# Reading a nanobody interface, variant by variant

The target is a YhcH/YjgK/YiaL family protein from Mammaliicoccus, possibly a single domain of it. All structures and outcomes here come from computation, not from binding measurements.

Target sequence: MIIDELKNIDLYKSVIPKEIYDDIKTNLNGTTNNEIIKNFIHYKTESEKPFEQHQKYIDLHIMIEGKEFIGMVGENSYIIEKAYEEQDDFSLGKPKNKDYLITPFNENQFVIFFQGEAHKVGWTNNDESNEVEKIVYKFE

Starting nanobody: QVQLQESGGGLVQAGGSLRLSCAASGSVSNLNFLTWYRQAPGKQREWVATMLDPRQLIYASSVEGRFTLSRDNAKNTVYLQMNSLKPEDTAVYYCNLRYQLQRYWGQGTQVTVSS

In silico complex, binder last:
């Protein structure tokens, strides 16, 4: 997992496809290219969220508006409860114990979840629920 | 360097229609990331709809099927067509543009829906 301020995105050029990097540099405003997977997502944060895992896509999230908490656990510390579904590129599960990474994810930050990194998003972690707006890129 | 001006608000009866406009001026060449928000008195600002790169038009569930985004590139203007208006739609409507690492806000336009 990588998490940093969006202003530092240039430090990560080697791990981000050029077209996605270029789109980020225009503040998501500069491309009509249909070759990138780019989704606008809006939701309200919740007190309980499942952990999920991807095998095909790397996910790059940009927080546009709002705040959430991220939980992240390595593959060796993760128990699969719902087997991987290739169509939707996910499995569901839980960490083996409560010793997993927790971090706030704030406006103008980005996070990259690599393949096999089990994570939860949209989580309040005992804060008040709030509205979240994100852009999510997916790439291999 | 970029200014946004909302217009088209007013008083309308429930079931009526309004078209809001967000006109952009200054050093701006596209409106590829434009969002409408609304704020009713005593409430938090609420997301309404987003135009992200003209291929994605995304609506809040409370307005989906009633509100429609469109754009006129020659006028640098995004429209919010609001049909089947309800008293709950009463608010000040704001447009917001994300452009070249900045956020720009209009001053808002009042929409009042009477029962």
């Amino acid at each position: 997992m990588i998490i940093d301020e969006l202003k530092n995105i240039d430090l990560y050029k080697s791990v981000i496809p050029k077209e996605i990097y270029d789109d980020i540099k225009t503040n998501l405003n500069g491309t009509t290219n249909n070759e990138i997977i780019k989704n606008f997502i809006h939701y309200k944060t919740e007190s309980e969220k499942p952990f999920e895992q991807h095998q095909k896509y790397i996910d790059l999230h940009i927080m546009i508006e709002g705040k959430e908490f991220i939980g992240m656990v390595g593959e060796n510390s993760y128990i699969i409860e719902k087997a991987y579904e290739e169509q939707d590129d996910f499995s569901l599960g839980k960490p083996k114990n409560k010793d997993y990474l927790i971090t706030p994810f704030n406006e103008n930050q980005f996070v990259i979840f690599f393949q096999g990194e089990a994570h939860k998003v949209g989580w309040t972690n005992n804060d008040e629920s709030n509205e979240v707006e994100k852009i999510v890129y997916k790439f291999e | 360097q970029v200014q946004l001006q909302e217009s088209g608000g007013g008083l309308v009866q429930a079931g009526g229609s309004l078209r809001l406009s967000c006109a952009a001026s200054g050093s701006v060449s596209n409106l590829n990331f434009l969002t409408w928000y609304r704020q009713a008195p005593g409430k938090q600002r609420e997301w309404v709809a987003t135009m992200l790169d003209p291929r994605q038009l995304i609506y809040a569930s409370s307005v989906e099927g009633r509100f429609t985004l469109s754009r006129d590139n020659a006028k640098n203007t995004v429209y919010l067509q609001m049909n089947s208006l309800k008293p709950e739609d009463t608010a000040v409507y704001y447009c917001n543009l994300r452009y070249q690492l900045q956020r720009y806000w209009g001053q808002g336009t009042q929409v009042t829906v009477s029962s």

Residues are numbered sequentially, without an antibody numbering scheme.

The starting design leans on target Phe40 with Phe33 of CDR1, framework Trp47, and Thr50, Leu52 and Ile58 of CDR2. Binder Asn30 and Asn32 meet the target loop at Asn29, while framework Tyr37 hydrogen-bonds to target Glu133. In CDR3, Arg98 forms a salt bridge with target Glu107, and Arg103 with both Glu65 and Glu107. This design is the first lead, and each variant is built on and compared with the current lead.

## Variant 1

How would you describe the impact of Phe33Leu + Gln56Asn on binding?

Prediction: Positive, most likely.

Phe33 touches target Leu28, Phe40 and Ile64, whereas the smaller leucine keeps only Phe40. In CDR2, Gln56 hydrogen-bonds to the target backbone at Lys38 and Phe40, but the shorter asparagine just grazes Lys38. These losses do not explain the gain. Both mutations enter the current lead.

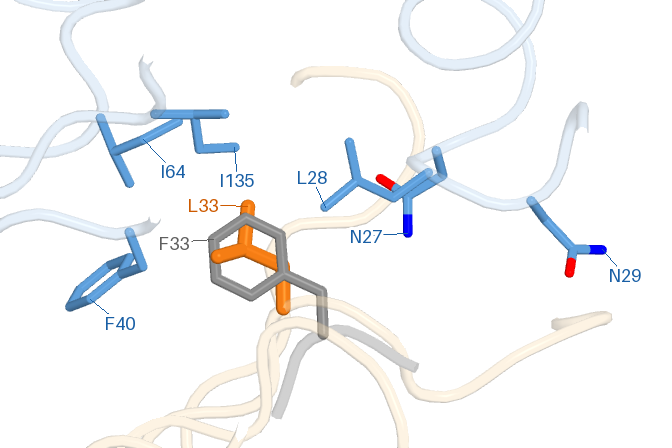
Phe33Leu near target Leu28, Phe40 and Ile64, with the old side chain gray, the new one orange and target residues blue. Each close-up shows one of several predicted models, with close polar atoms joined by dashes; the text follows the consensus of the predictions, so the two can differ.

## Variant 2

Is binding to the target preserved, improved, or reduced following Asn32Leu + Asp53Gly?

Prediction: Sharply reduced.

In the current lead, the backbone of Asn32 hydrogen-bonds to target Asn27, and Asp53 makes no lasting contact. The variant cannot be placed reliably. Leucine may suit this polar loop poorly, or glycine may loosen CDR2. Neither is kept.

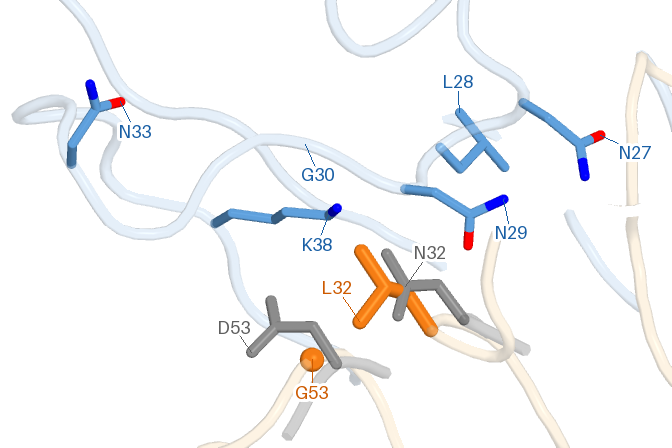
Asn32Leu + Asp53Gly near target Asn27, Asn29 and Lys38.

## Variant 3

Is binding to the target worse or better with Asn30Gly + Leu33Ile?

Prediction: Worse.

Glycine gives up the contact of Asn30 with target Asn29. Isoleucine, which branches closer to the backbone than leucine, trades target Phe40 for Leu28 and Ile135. Either CDR1 change could be responsible, and the current lead stands.

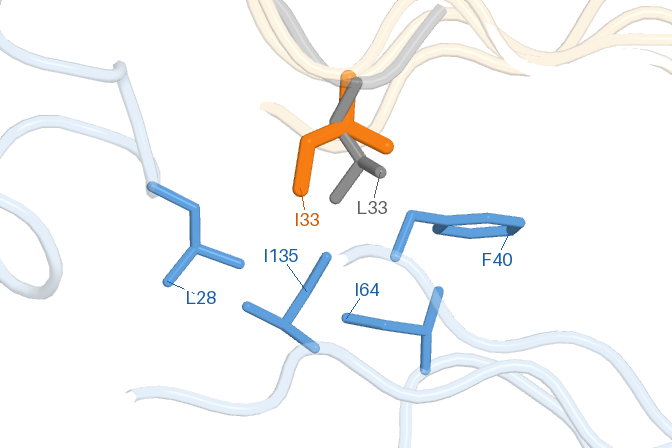
Leu33Ile among target Leu28, Phe40 and Ile135.

## Variant 4

Does Thr35Tyr + Leu101Tyr strengthen how the binder holds onto the target?

Prediction: No, binding gets much weaker.

Thr35 of CDR1 only brushes target Glu133, and Leu101 of CDR3 rests against target Leu6. With tyrosines there, no dependable pose emerges, perhaps because one of the rings lacks room. The pair is dropped.

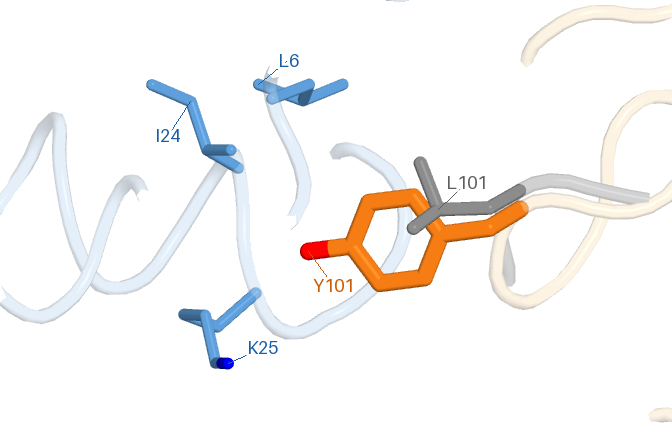
Leu101Tyr laid onto the earlier pose, near target Leu6, Ile24 and Lys25.

## Variant 5

How would you describe the impact of Arg55Leu + Leu101Ile on binding?

Prediction: Strongly negative, most likely.

Arg55 in CDR2 hydrogen-bonds to target Asn34, which a leucine side chain cannot do. Isoleucine keeps position 101 hydrophobic but changes the shape offered to target Leu6. The pose becomes uncertain, and neither mutation is retained.

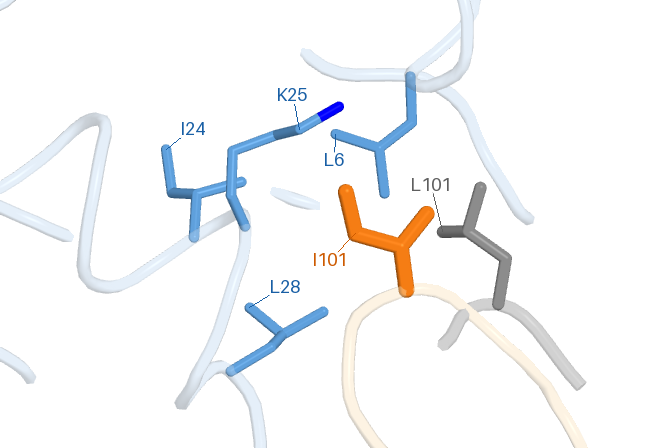
Leu101Ile near target Leu6, Ile24 and Leu28.

## Variant 6

Is binding to the target preserved, improved, or reduced following Asp53Lys + Ile58Trp?

Prediction: Greatly reduced.

Asp53 has no stable partner, but reversing its charge near target Lys38 could cause repulsion. Tryptophan adds considerable bulk where Ile58 meets target Phe40. No convincing complex forms, so the current lead stays.

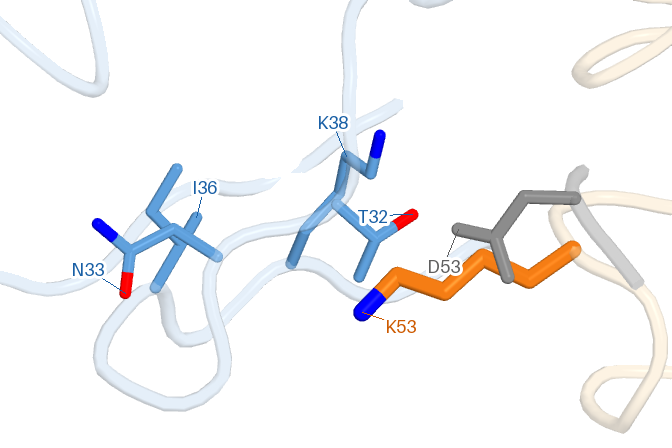
Asp53Lys near target Thr32, Asn33 and Lys38.

## Variant 7

Is binding to the target worse or better with Thr50Met + Ile58Trp?

Prediction: Far worse.

Thr50 and Ile58 both lie against target Phe40, and enlarging them leaves the binder without a settled position. Crowding is plausible. Ile58Trp recurs from the previous variant, which makes it a suspect without isolating it. Both mutations are discarded.

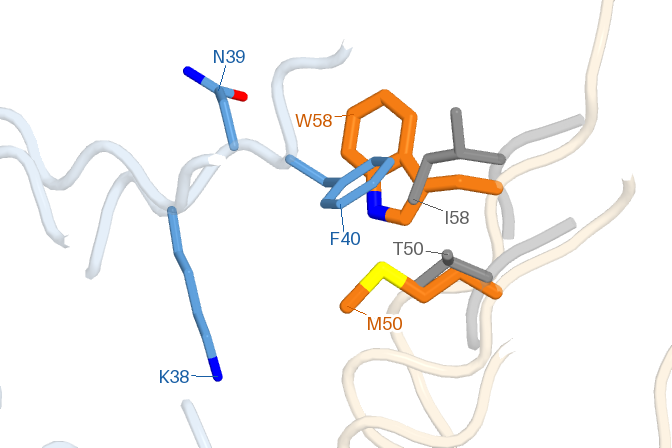
Thr50Met + Ile58Trp beside target Lys38, Asn39 and Phe40.

## Variant 8

Does Asn32Lys + Arg55Tyr strengthen how the binder holds onto the target?

Prediction: No, binding weakens drastically.

The original residues hydrogen-bond to target Asn27 and Asn34, respectively, and the variant has no trustworthy pose. Asn32 bonds through its backbone, so any harm from lysine may come through fit or loop shape. The current lead is unchanged.

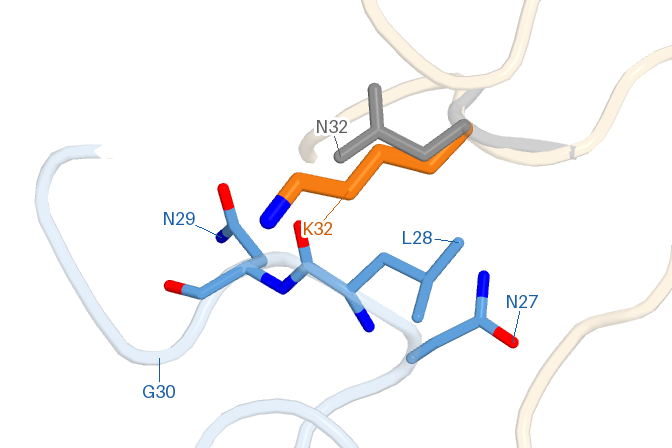
Asn32Lys laid onto the earlier pose, beside target Asn27 to Gly30.

## Variant 9

How would you describe the impact of Asn30Ala + Leu101Arg on binding?

Prediction: Very negative, most likely.

Alanine trims the side chain touching target Asn29. Arginine puts a charge where leucine meets target Leu6, near the similarly charged Lys7. Either could explain why the placement becomes unreliable, and neither goes forward.

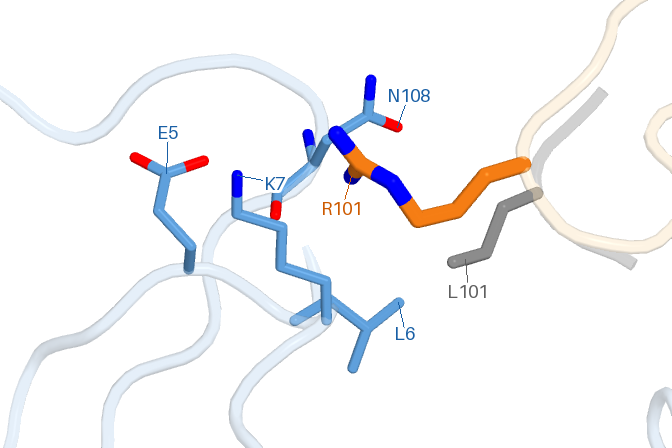
Leu101Arg laid onto the earlier pose, near target Leu6, Lys7 and Asn108.

## Variant 10

Is binding to the target preserved, improved, or reduced following Leu101Asp + Arg103Ala?

Prediction: Severely reduced.

Arg103 bridges target Glu65 and Glu107 and hydrogen-bonds to the backbone of target Ile64. An alanine side chain can do none of this, while aspartate replaces the leucine facing target Leu6. A less positive CDR3 plausibly suits this acidic patch poorly. No clear pose survives, and the pair is rejected.

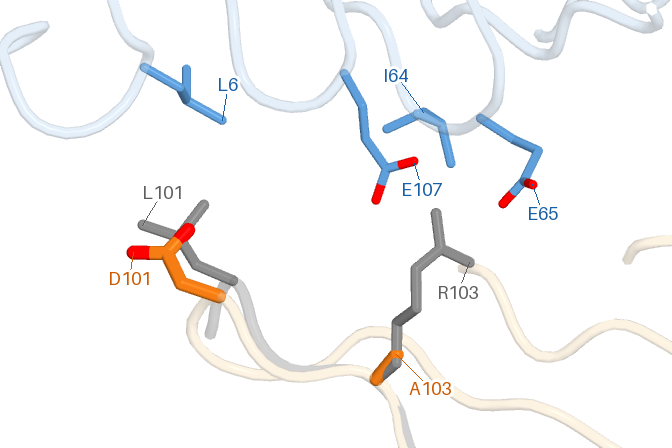
Leu101Asp + Arg103Ala laid onto the earlier pose, with target Leu6, Glu65 and Glu107.

## Variant 11

Is binding to the target worse or better with Leu52Glu + Arg98Tyr?

Prediction: Much worse.

Leu52 nestles among target Lys38, Asn39, Phe40 and Ile135, where burying a carboxylate could be costly. Arg98 contacts target Asn27, Ile64, Glu107 and Asn108, and tyrosine cannot keep its salt bridge to Glu107. With the pose unresolved, the effects cannot be separated. The current lead holds.

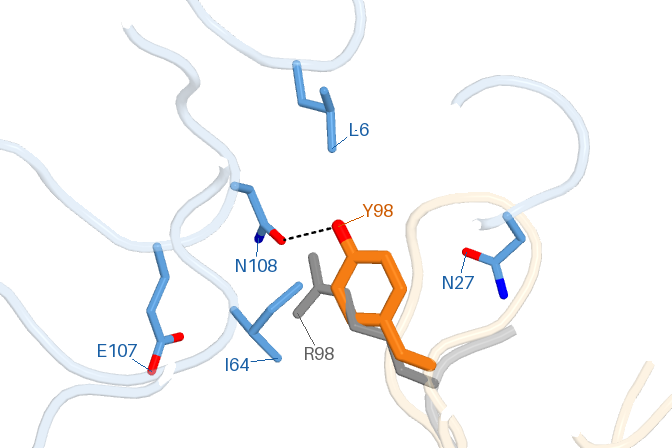
Arg98Tyr near target Ile64, Glu107 and Asn108.

## Variant 12

Does Leu52Tyr + Leu101Arg strengthen how the binder holds onto the target?

Prediction: No, binding gets far weaker.

Both leucines supply hydrophobic contact, Leu52 around target Phe40 and Ile135, and Leu101 at target Leu6. Their replacements yield no credible pose and are dropped. Leucine's size and nonpolar surface may suit both sites, though neither position is tested alone.

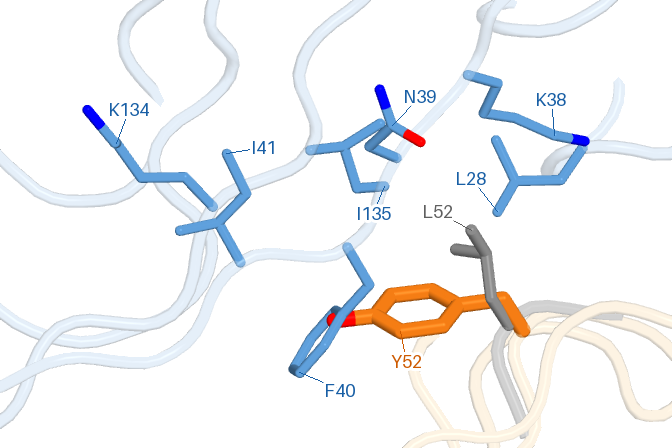
Leu52Tyr laid onto the earlier pose, near target Lys38, Phe40 and Ile135.

## Variant 13

How would you describe the impact of Ile58Asn on binding?

Prediction: Strongly positive, most likely.

Asparagine still touches target Phe40, as isoleucine does, so the direct contact explains little. Elsewhere, binder Asp53 reaches target Thr31 and Thr32, and Asn56 hydrogen-bonds to the backbone of target Lys38. Binder Asn30 and Leu33 lose packing against target Asn29 and Phe40, respectively. A compact polar residue at 58 may let CDR2 settle more favorably. This variant becomes the current lead.

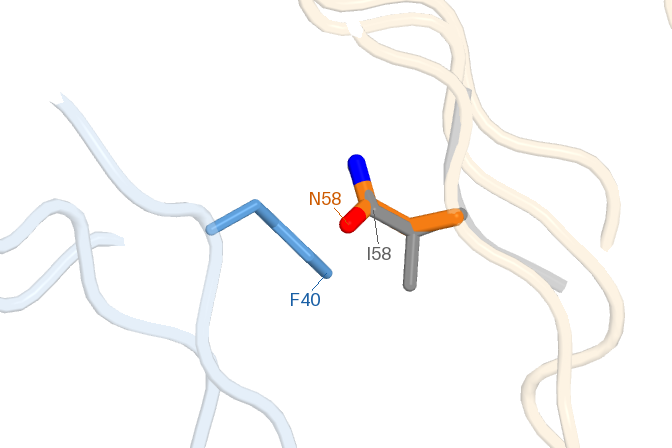
Ile58Asn beside target Phe40.

## Variant 14

Is binding to the target preserved, improved, or reduced following Asn32Asp + Tyr99Asp?

Prediction: Reduced.

Asn32 now hydrogen-bonds with target Asn29 and Gly30, whereas aspartate, lacking the amide donor, only skims that loop. Position 99 in CDR3 makes slight contact near target Asn29 with either residue. Binder Asp53 also loses target Thr31 and Thr32. The lost hydrogen bonds are a plausible cause, and the pair is set aside.

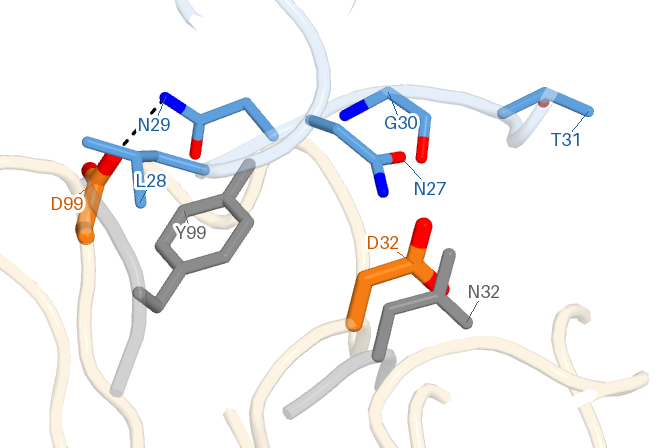
Asn32Asp + Tyr99Asp along target Asn27 to Thr31.

## Variant 15

Is binding to the target worse or better with Asn56Arg?

Prediction: Worse.

Like asparagine, arginine hydrogen-bonds to the backbone of target Lys38, and it also reaches that of Ile36. However, binder Asp53 lets go of target Thr31 and Thr32. The long side chain may disturb CDR2 enough to outweigh its added bond. Asn56 stays.

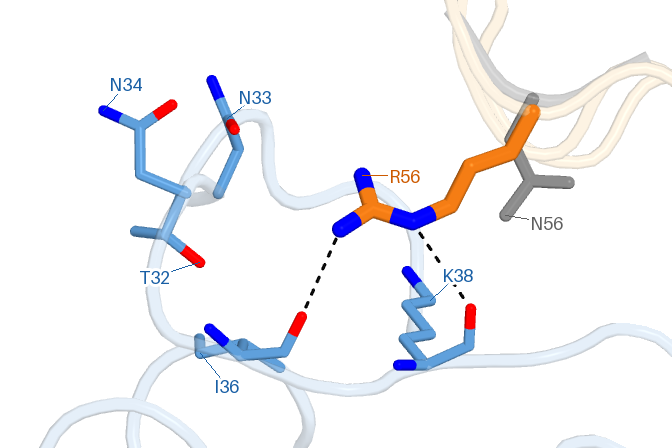
Asn56Arg near target Thr32, Ile36 and Lys38.

## Variant 16

Does Asn30Ser + Gln100Asp strengthen how the binder holds onto the target?

Prediction: No, binding stays roughly where it is.

Serine touches target Asn29 without the hydrogen bond that Asn30 makes. In CDR3, the backbone bond from position 100 moves from target Asn29 to Asn27, while binder Asn32 shifts from target Asn29 to Leu28. This loop seems to accept alternative pairings. The current lead is kept.

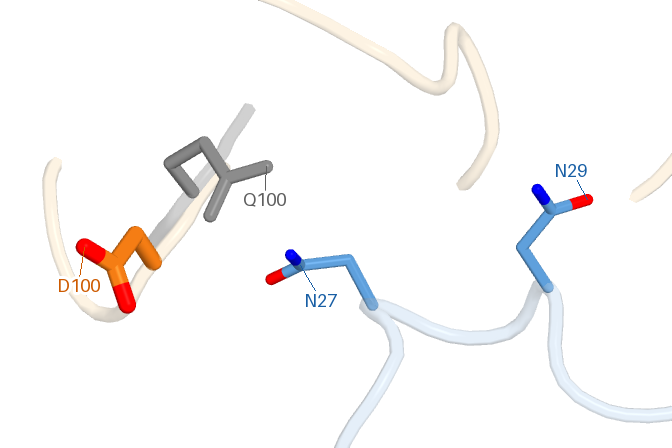
Gln100Asp beside target Asn27 and Asn29.

## Variant 17

How would you describe the impact of Thr50Arg on binding?

Prediction: Negative, most likely.

Thr50 sits against target Phe40. Arginine instead hydrogen-bonds to target His42 and forms a salt bridge with Glu133. The pose shifts, and framework Tyr37 loses its own bond to that glutamate. The new pairing apparently does not repay the rearrangement, so Thr50 remains.

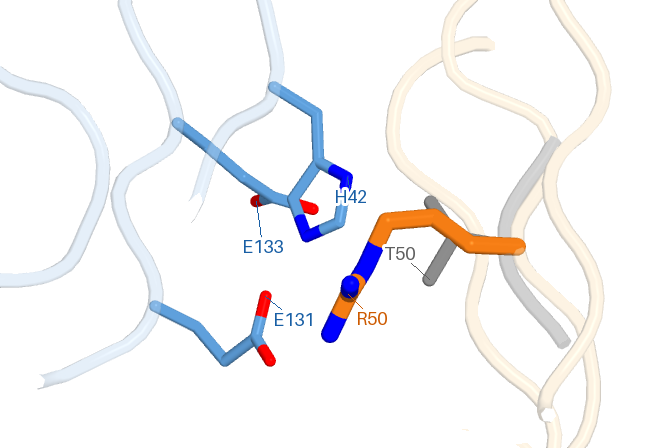
Thr50Arg near target His42 and Glu133, with the old binder laid onto the new pose.

## Variant 18

Is binding to the target preserved, improved, or reduced following Arg98Trp + Arg103Lys?

Prediction: Improved.

Tryptophan gives up the salt bridge of Arg98 to target Glu107 and its hydrogen bonds to Asn29 and Ile64. It fits against target Leu6, Leu28 and Ile64 and still bonds to Asn108. Lys103 preserves the links of Arg103 to target Ile64, Glu65 and Glu107. Broader hydrophobic packing may drive the gain, although neither mutation is isolated, and the loss in variant 11 could stem from Leu52Glu or from tyrosine fitting differently. Both mutations join the current lead.

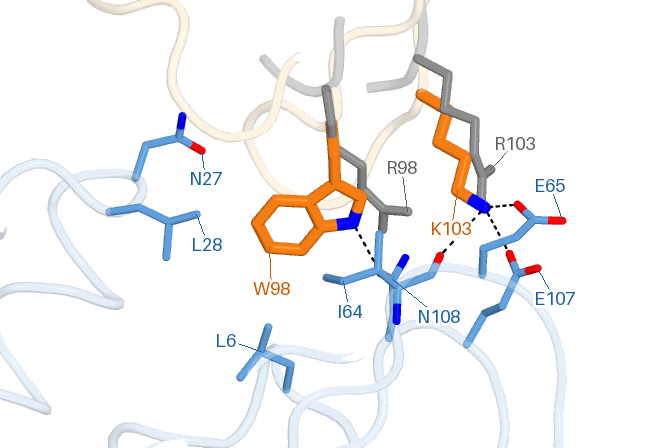
Arg98Trp + Arg103Lys among target Leu6, Leu28, Ile64, Glu65, Glu107 and Asn108.

## The final design

The best design carries Phe33Leu + Gln56Asn + Ile58Asn + Arg98Trp + Arg103Lys. Its interface is modelled with confidence, and it is predicted to bind far better than the start.

Final nanobody: QVQLQESGGGLVQAGGSLRLSCAASGSVSNLNLLTWYRQAPGKQREWVATMLDPRNLNYASSVEGRFTLSRDNAKNTVYLQMNSLKPEDTAVYYCNLWYQLQKYWGQGTQVTVSS

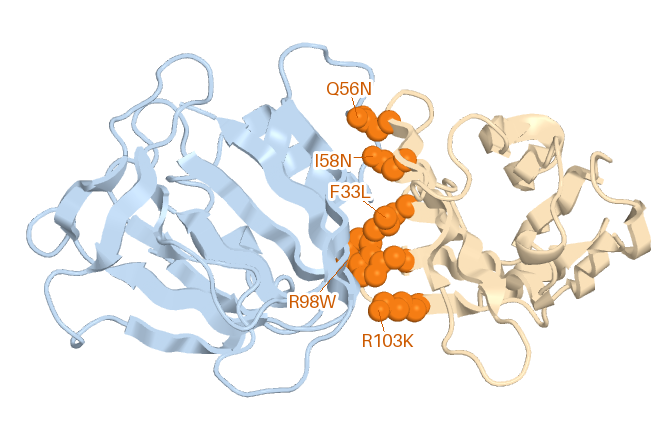
The final complex, with the target pale blue, the binder pale orange and side chains that differ from the start as orange spheres.

## What the predictions favor

Around target Phe40, the predictions favor framework Trp47 with compact neighbors: Leu33, Thr50, Leu52 and polar Asn58. Over target Leu6, Leu28 and Ile64, they favor a hydrophobic surface formed by Trp98, Leu101 and Leu33.

The preferred polar contacts surround this core. Lys103 supplies positive charge to target Glu65 and Glu107, helped at Glu65 by framework Arg45. Binder Asp53 pairs with target Lys38, Tyr37 bonds to target Glu133, and neutral Asn32 engages the target loop around Leu28.

The clearest things to avoid are arginines at binder positions 50 and 56, which each add bonds yet lower predicted binding. Paired mutations also caution, less conclusively, against bulk at 58, replacing Asn32, Leu52 or Leu101, and removing the positive charge at 103.